Substitutions in a minibinder against a Bacillus phage ABA sandwich domain protein

The target is a phage ABA sandwich domain-containing protein from Bacillus.

Target sequence: MEQGQYKHVNALVVERCLKWTKRTVPNNDQGLPYYAEFWVDEKGDKMEPTNFWNPASNEGDGIKFASMLLGMGYMVNTYRIREHHTIVEIVEDMEGGQKWTAEATVWQLALCLCALKTKNVDVSAWEDKEKKGIEYGIEFCQ

Starting binder sequence: MKKEFVMRYGNNVLVIEREDDDIDITLYRYDDDDDDDIKPIKKFSFHSSDASLKSALSLFNEIVEEEEKKR

Modelled complex:
């Protein structure tokens, strides 16, 4: 999956859902420069390198993001219907709580789009592209 | 109160339950001819570990890939 295609979704997840900010900090992590740009949380704790946090395209980052959503008080249901078709539902854990849904060709993208809906972000442009991918994904995978 | 992430593919269910920093991960498989016939395949328990989340997802994906081959 092309990383650049989902950079805007990843940035919105950080800005609207996680509220992380960029900091250039000293780094002892192998494979990264001595000074590196990290996302930091509201407390100033170092979270992820900015170029290695891709929850919309990377499953490992996606499942981490899902765990973070649980920590924020959400319930999450992910229905992997078939190759290139996943439905995600996010639910507020309270009486009369709101529900949001999104669909995508891969589960982590569906999760991110759904999470952005919980923050009133308009994701219709990505949803429209994903509907076409869901339709043609069946055709291309046969 | 525990919060749940549930991922479903066919008769296979990955459940992640979180309360504060306590995370329990259970992988289930069930048989459609009896609603009560669900059994854990694998169970993980940990405090704040990304490695267990990725391992559980990887195992679930192996199940998905194997079942997709049969379609």
């Amino acid at each position: 999956m092309e990383q650049g295609q989902y950079k805007h979704v990843n940035a919105l997840v950080v800005e609207r859902c996680l509220k992380w900010t960029k900091r250039t900090v000293p780094n002892n992590d192998q494979g990264l420069p001595y000074y590196a740009e990290f996302w930091v949380d509201e407390k100033g704790d170092k979270m992820e390198p900015t170029n290695f946090w891709n929850p919309a395209s990377n499953e490992g980052d996606g499942i981490k993001f899902a765990s973070m959503l649980l920590g924020m008080g959400y319930m999450v249901n992910t229905y992997r219907i078939r190759e290139h078709h996943t439905i995600v539902e996010i639910v507020e854990d309270m009486e009369g709580g709101q529900k949001w849904t999104a669909e995508a060709t891969v589960w982590q993208l569906a999760l991110c789009l759904c999470a952005l809906k919980t923050k009133n972000v308009d994701v219709s442009a990505w949803e429209d592209k994903e509907k076409k991918g869901i339709e043609y994904g069946i055709e291309f995978c046969q | 109160m525990k919060k749940e992430f549930v991922m479903r593919y066919g008769n296979n269910v990955l459940v992640i339950e979180r309360e504060d920093d306590d995370i329990d991960i259970t992988l289930y498989r069930y048989d459609d001819d009896d609603d009560d016939d669900i059994k854990p395949i694998k169970k993980f328990s940990f405090h704040s570990s990304d490695a267990s989340l990725k391992s559980a997802l990887s195992l679930f994906n192996e199940i998905v890939e194997e079942e997709e081959k049969k379609r």

All structures and binding effects described here are computed predictions, and none has been measured.

The starting binder serves as the initial reference. The first design makes the substitution E4K in its first strand, where E4 rests against target M75 and forms a backbone hydrogen bond with target V76. The change is predicted to be neutral. Lysine keeps the hydrogen bond but loses the M75 contact, suggesting that the backbone matters more here than the charge.

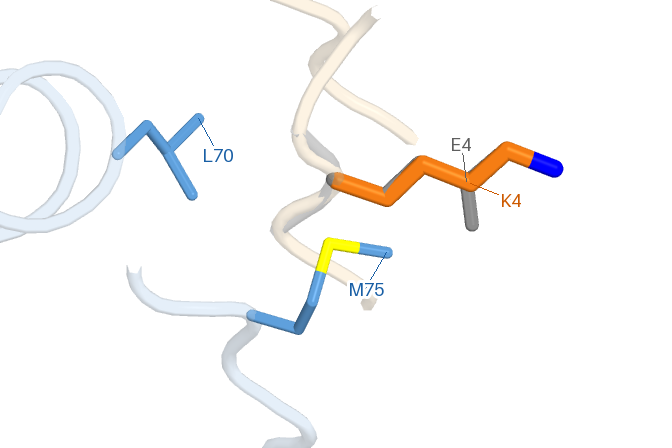
E4K near target L70 and M75, with the old side chain in gray, the new one in orange and target residues in blue. Each close-up shows one of several predicted models, with close polar atoms joined by dashes; the description keeps to bonds found in a majority of the models.

D50E and K54I alter the binder's helix. D50 forms a salt bridge with target K64 and lies near the like-charged target E48, while K54 touches target G60 and sits near the positive K64. The modelled interaction gets weaker. E50 keeps the same contacts, whereas I54 leaves G60 and only grazes K64. Lost packing may contribute, but neither substitution is tested alone here.

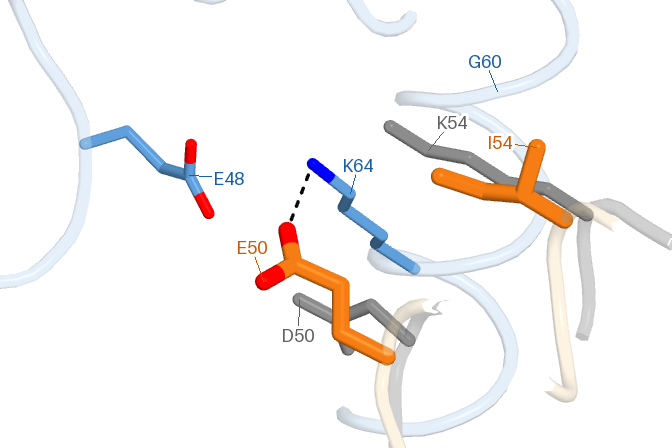
D50E and K54I beside target E48, G60 and K64.

K54I is next paired with Y9F, at a first-strand position that lies against target R80. Together they are predicted to be neutral. F9 still meets R80, so the tyrosine hydroxyl appears dispensable, and I54 brushes target G60, I63 and K64. Isoleucine at position 54 can evidently be tolerated, although removing a positive charge near K64 brings no visible gain.

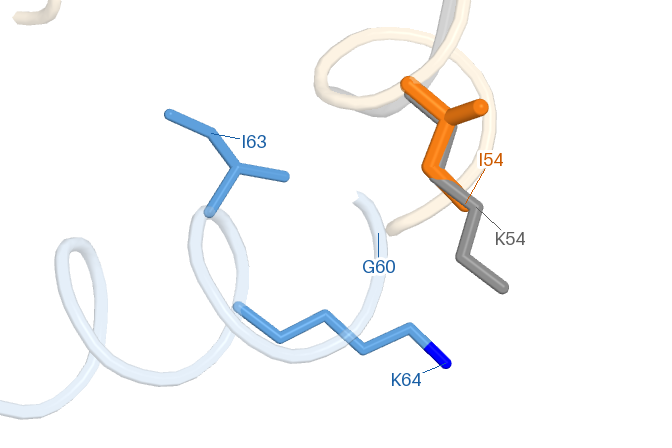
K54I with target G60, I63 and K64.

E4I replaces the binder glutamate beside target M75, and V64T replaces a binder helix residue in marginal contact with target R80. This design is predicted to be deleterious. I4 retains the M75 contact and the backbone bond, T64 makes no lasting contact, and binder Y9 gains contacts with target R82 and E83. These changes do not explain the decline.

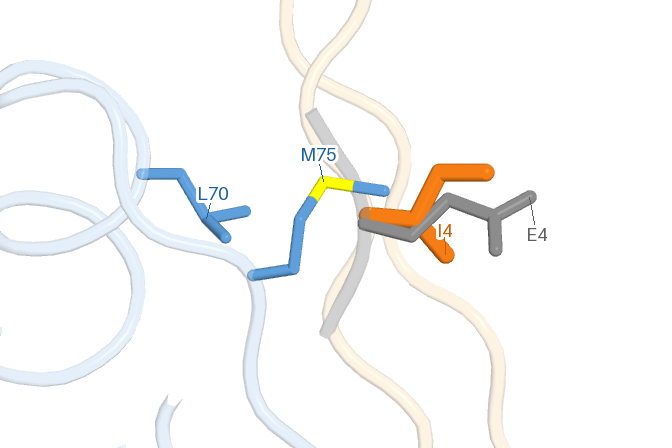
E4I near target L70 and M75.

In the binder's first strand, M7 packs against target T78, R80 and W107. With M7H, the modelled interaction weakens. Histidine still touches W107 and hydrogen-bonds to T78, but it no longer packs against R80, and binder N61 loses its hydrogen bond to that arginine. A rigid, polar ring probably fills this site less well than a flexible, nonpolar chain.

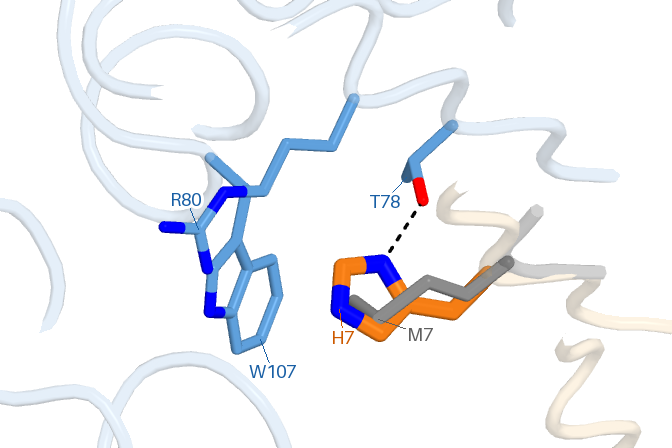
M7H among target T78, R80 and W107.

L57Y and E68L both fall in the binder's helix. L57 nestles against target E59, I63 and W107, and E68 lies near another acid, target E83. The pair is predicted to be strongly deleterious, and no reliable bound arrangement emerges. Tyrosine may be too bulky for the leucine's site, though a contribution from E68L cannot be excluded.

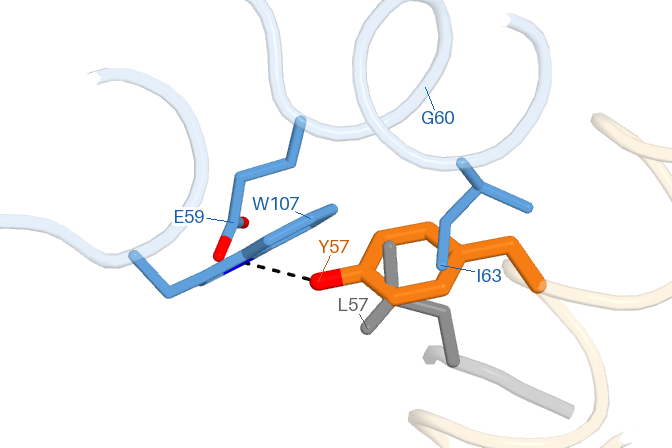
L57Y with target E59, G60, I63 and W107.

M7T returns to the binder methionine that contacts target T78, R80 and W107. The modelled interaction becomes much weaker, and the binder cannot be placed with confidence. Threonine is short, branched and polar, and presumably cannot span the same surface. Together with the histidine result, this points to a need for nonpolar reach at position 7.

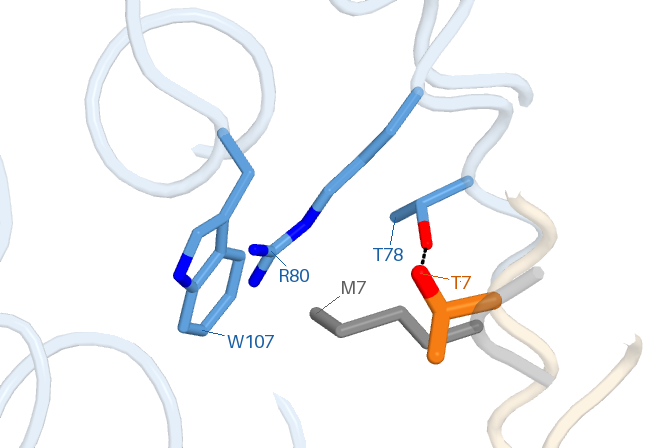
M7T beside target T78, R80 and W107.

Another design combines M7L with L57G, changing two binder residues that both lean on target W107. The predicted effect is strongly deleterious. L7 keeps target T78 and W107 but misses R80, while G57 loses W107 and scarcely reaches target E59 and I63. Binder F5 also loses target I63, and binder R18 loses a hydrogen bond to target S67, although binder L53 and K54 find new contacts. Glycine probably leaves a cavity and loosens the helix, but its effect cannot be separated from that of M7L.

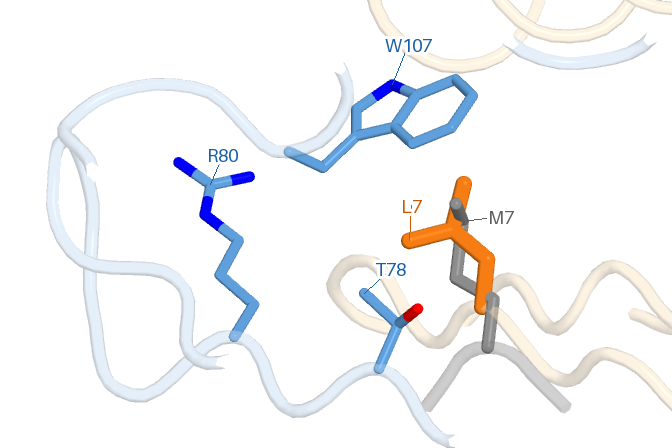
M7L with target T78, R80 and W107.

L27V shortens a side chain in the binder's third strand that has no persistent contact with the target. The modelled interaction is essentially unchanged. Valine also stays clear of the target, and the fold seems to accept the smaller residue.

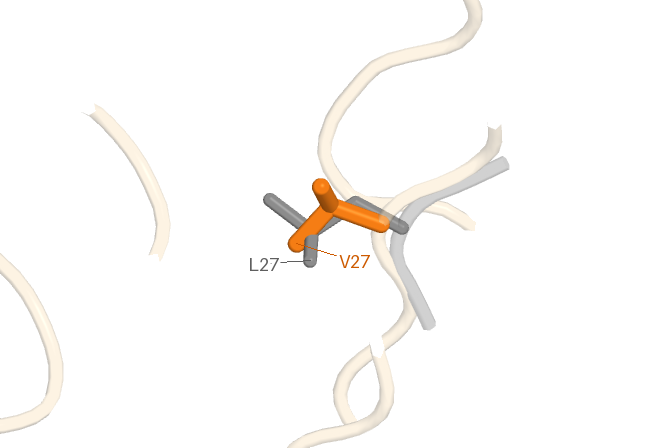
L27V, with no target residue close enough to be drawn.

L53W and L57F put aromatic rings in place of two binder helix leucines. L53 touches target I63, as does L57 alongside target E59 and W107. The modelled interaction gets far weaker, with no dependable pose for the complex. Crowding around I63 is a plausible cause. Every design that alters L57 has fared poorly, though each carries a second substitution.

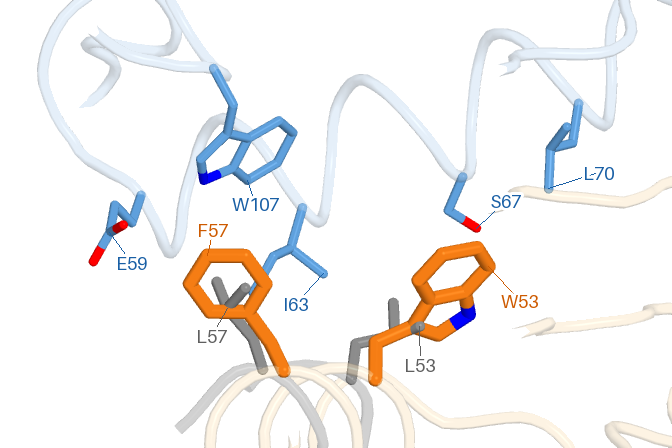
L57F and L53W with target E59, I63, S67, L70 and W107.

At the binder's C-terminus, R71 makes glancing contact with target I81 and R82. R71K is predicted to be neutral. Lysine keeps the charge but has no stable contact, which suggests that this end contributes little.

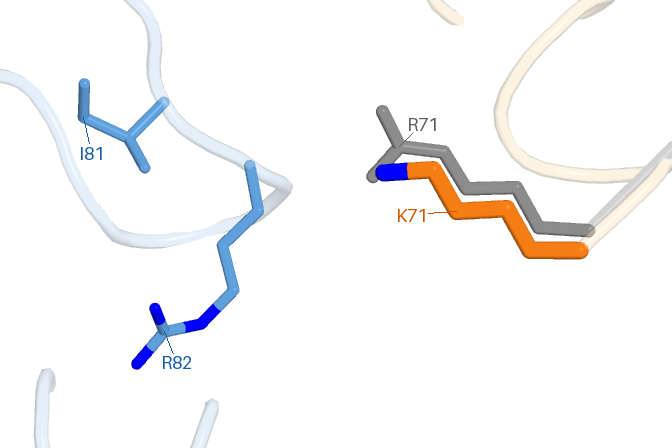
R71K near target I81 and R82.

R8Y comes together with S45G. Binder R8, in the first strand, forms backbone hydrogen bonds with target T78 and R80 and lies against target Y79, while binder S45 sits in a loop without regular target contact. The modelled interaction gets stronger, and this design becomes the reference. Y8 preserves the backbone bonds and the Y79 contact, and G45 remains off the interface. Binder E68 gains a hydrogen bond to the backbone of target E83, and binder D50 is no longer close to target E48. Tyrosine suits strands and may pack better against Y79, while glycine may ease the loop's turn, so the credit cannot be assigned to either alone.

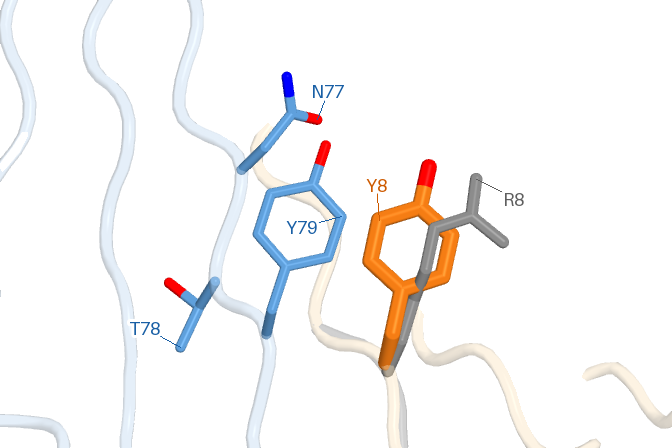
R8Y beside target N77, T78 and Y79.

On this reference, L53M changes the binder leucine that touches target I63. The substitution is predicted to be neutral. Methionine keeps I63 and extends to target S67, and binder F5 picks up a contact with target W107. A flexible nonpolar chain apparently fits here, but added contacts do not guarantee a predicted gain.

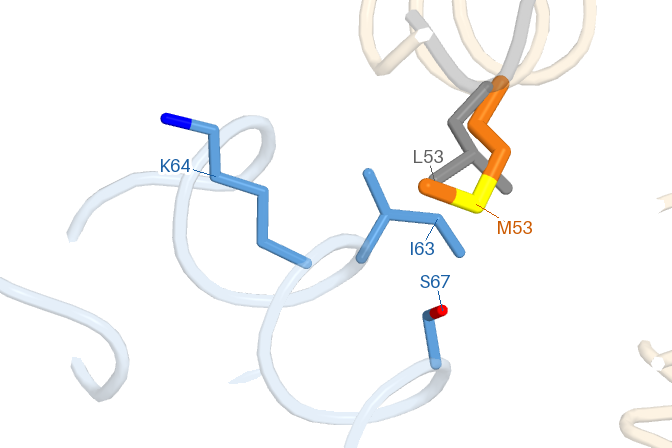
L53M with target I63, K64 and S67.

D35P lies in an aspartate-rich binder loop, at a position with no sustained target contact. It is predicted to be beneficial and is carried forward into the reference. Proline stays off the target too, so contacts do not account for the gain. It may stiffen the loop or relieve repulsion among the neighboring aspartates.

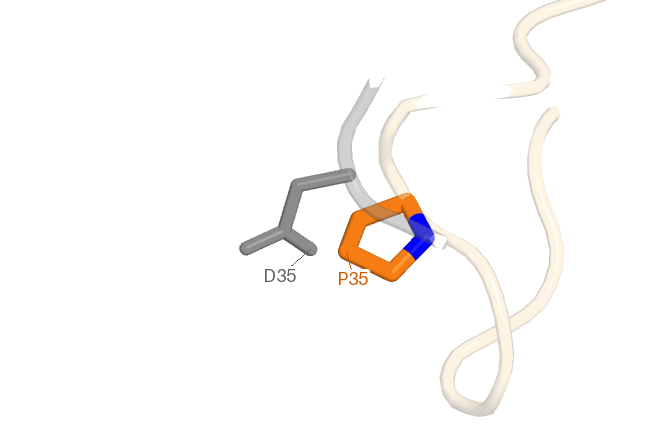
D35P, with no target residue near enough to be shown.

T26V in the binder's third strand and S52E in its helix replace residues that do not steadily touch the target. The modelled interaction stays about the same. Neither new side chain engages the target, and a contact between binder Y8 and target N77 disappears without apparent cost.

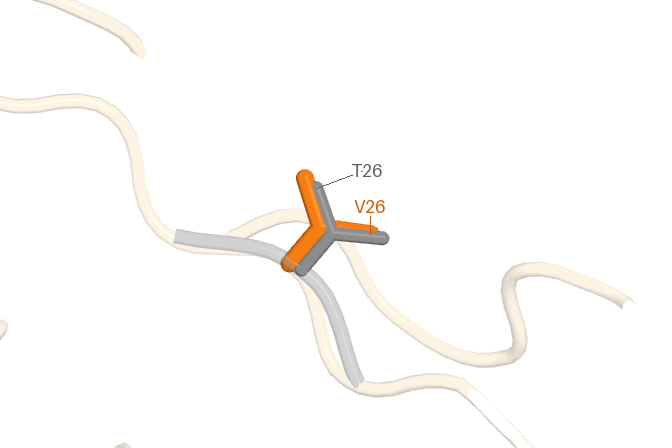
T26V, with no target residue within drawing range.

D50E, now on its own, lengthens the binder side chain that forms the salt bridge with target K64. The predicted effect is neutral. Glutamate keeps the bridge, and binder K54 is no longer close to K64. Either acid seems to serve, so the earlier decline with D50E and K54I may reflect their combination or the different reference.

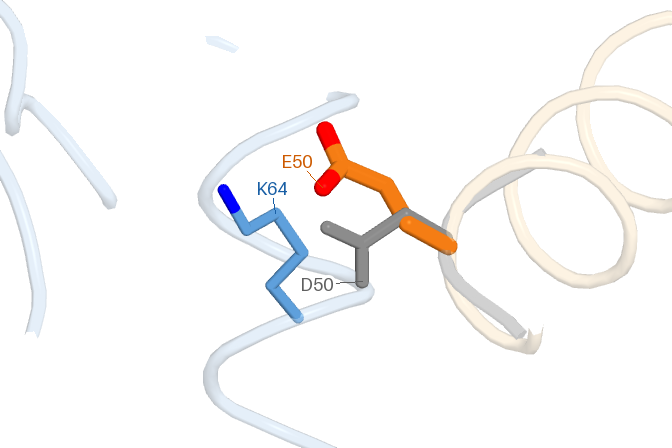
D50E facing target K64.

The best design overall carries R8Y, D35P and S45G. Its modelled interaction is stronger than that of the starting binder, and its interface is predicted with confidence.

Final binder sequence: MKKEFVMYYGNNVLVIEREDDDIDITLYRYDDDDPDDIKPIKKFGFHSSDASLKSALSLFNEIVEEEEKKR

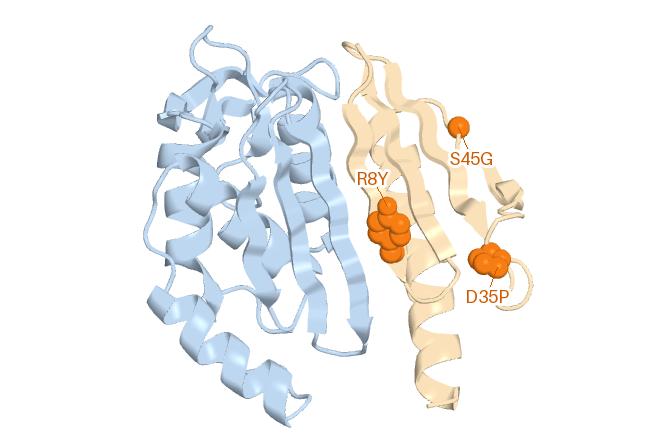
The final complex, with the target in pale blue, the binder in pale orange and the side chains that differ from the start as orange spheres.

The predictions favor a binder whose first strand pairs, through the backbone of positions 4, 6 and 8, with target V76, T78 and R80. Tyrosine suits binder position 8 beside target Y79, and either tyrosine or phenylalanine serves at position 9. Next to this strand, binder F5, M7, I16, L53 and L57 cover a largely nonpolar target surface that includes I63, L70 and W107. Methionine is favored at position 7, leucine at 57, and either at 53.

Around this core, an acid at binder position 50 pairs with target K64. Binder K3 also meets target D93, R18 bonds to target S67, and N61 bonds to target E59 and R80, although these residues were never varied. Away from the interface, the predictions favor proline at binder position 35 and accommodate glycine at 45. They disfavor short or polar residues at position 7, and designs that put glycine or aromatic rings on the helix face against target I63.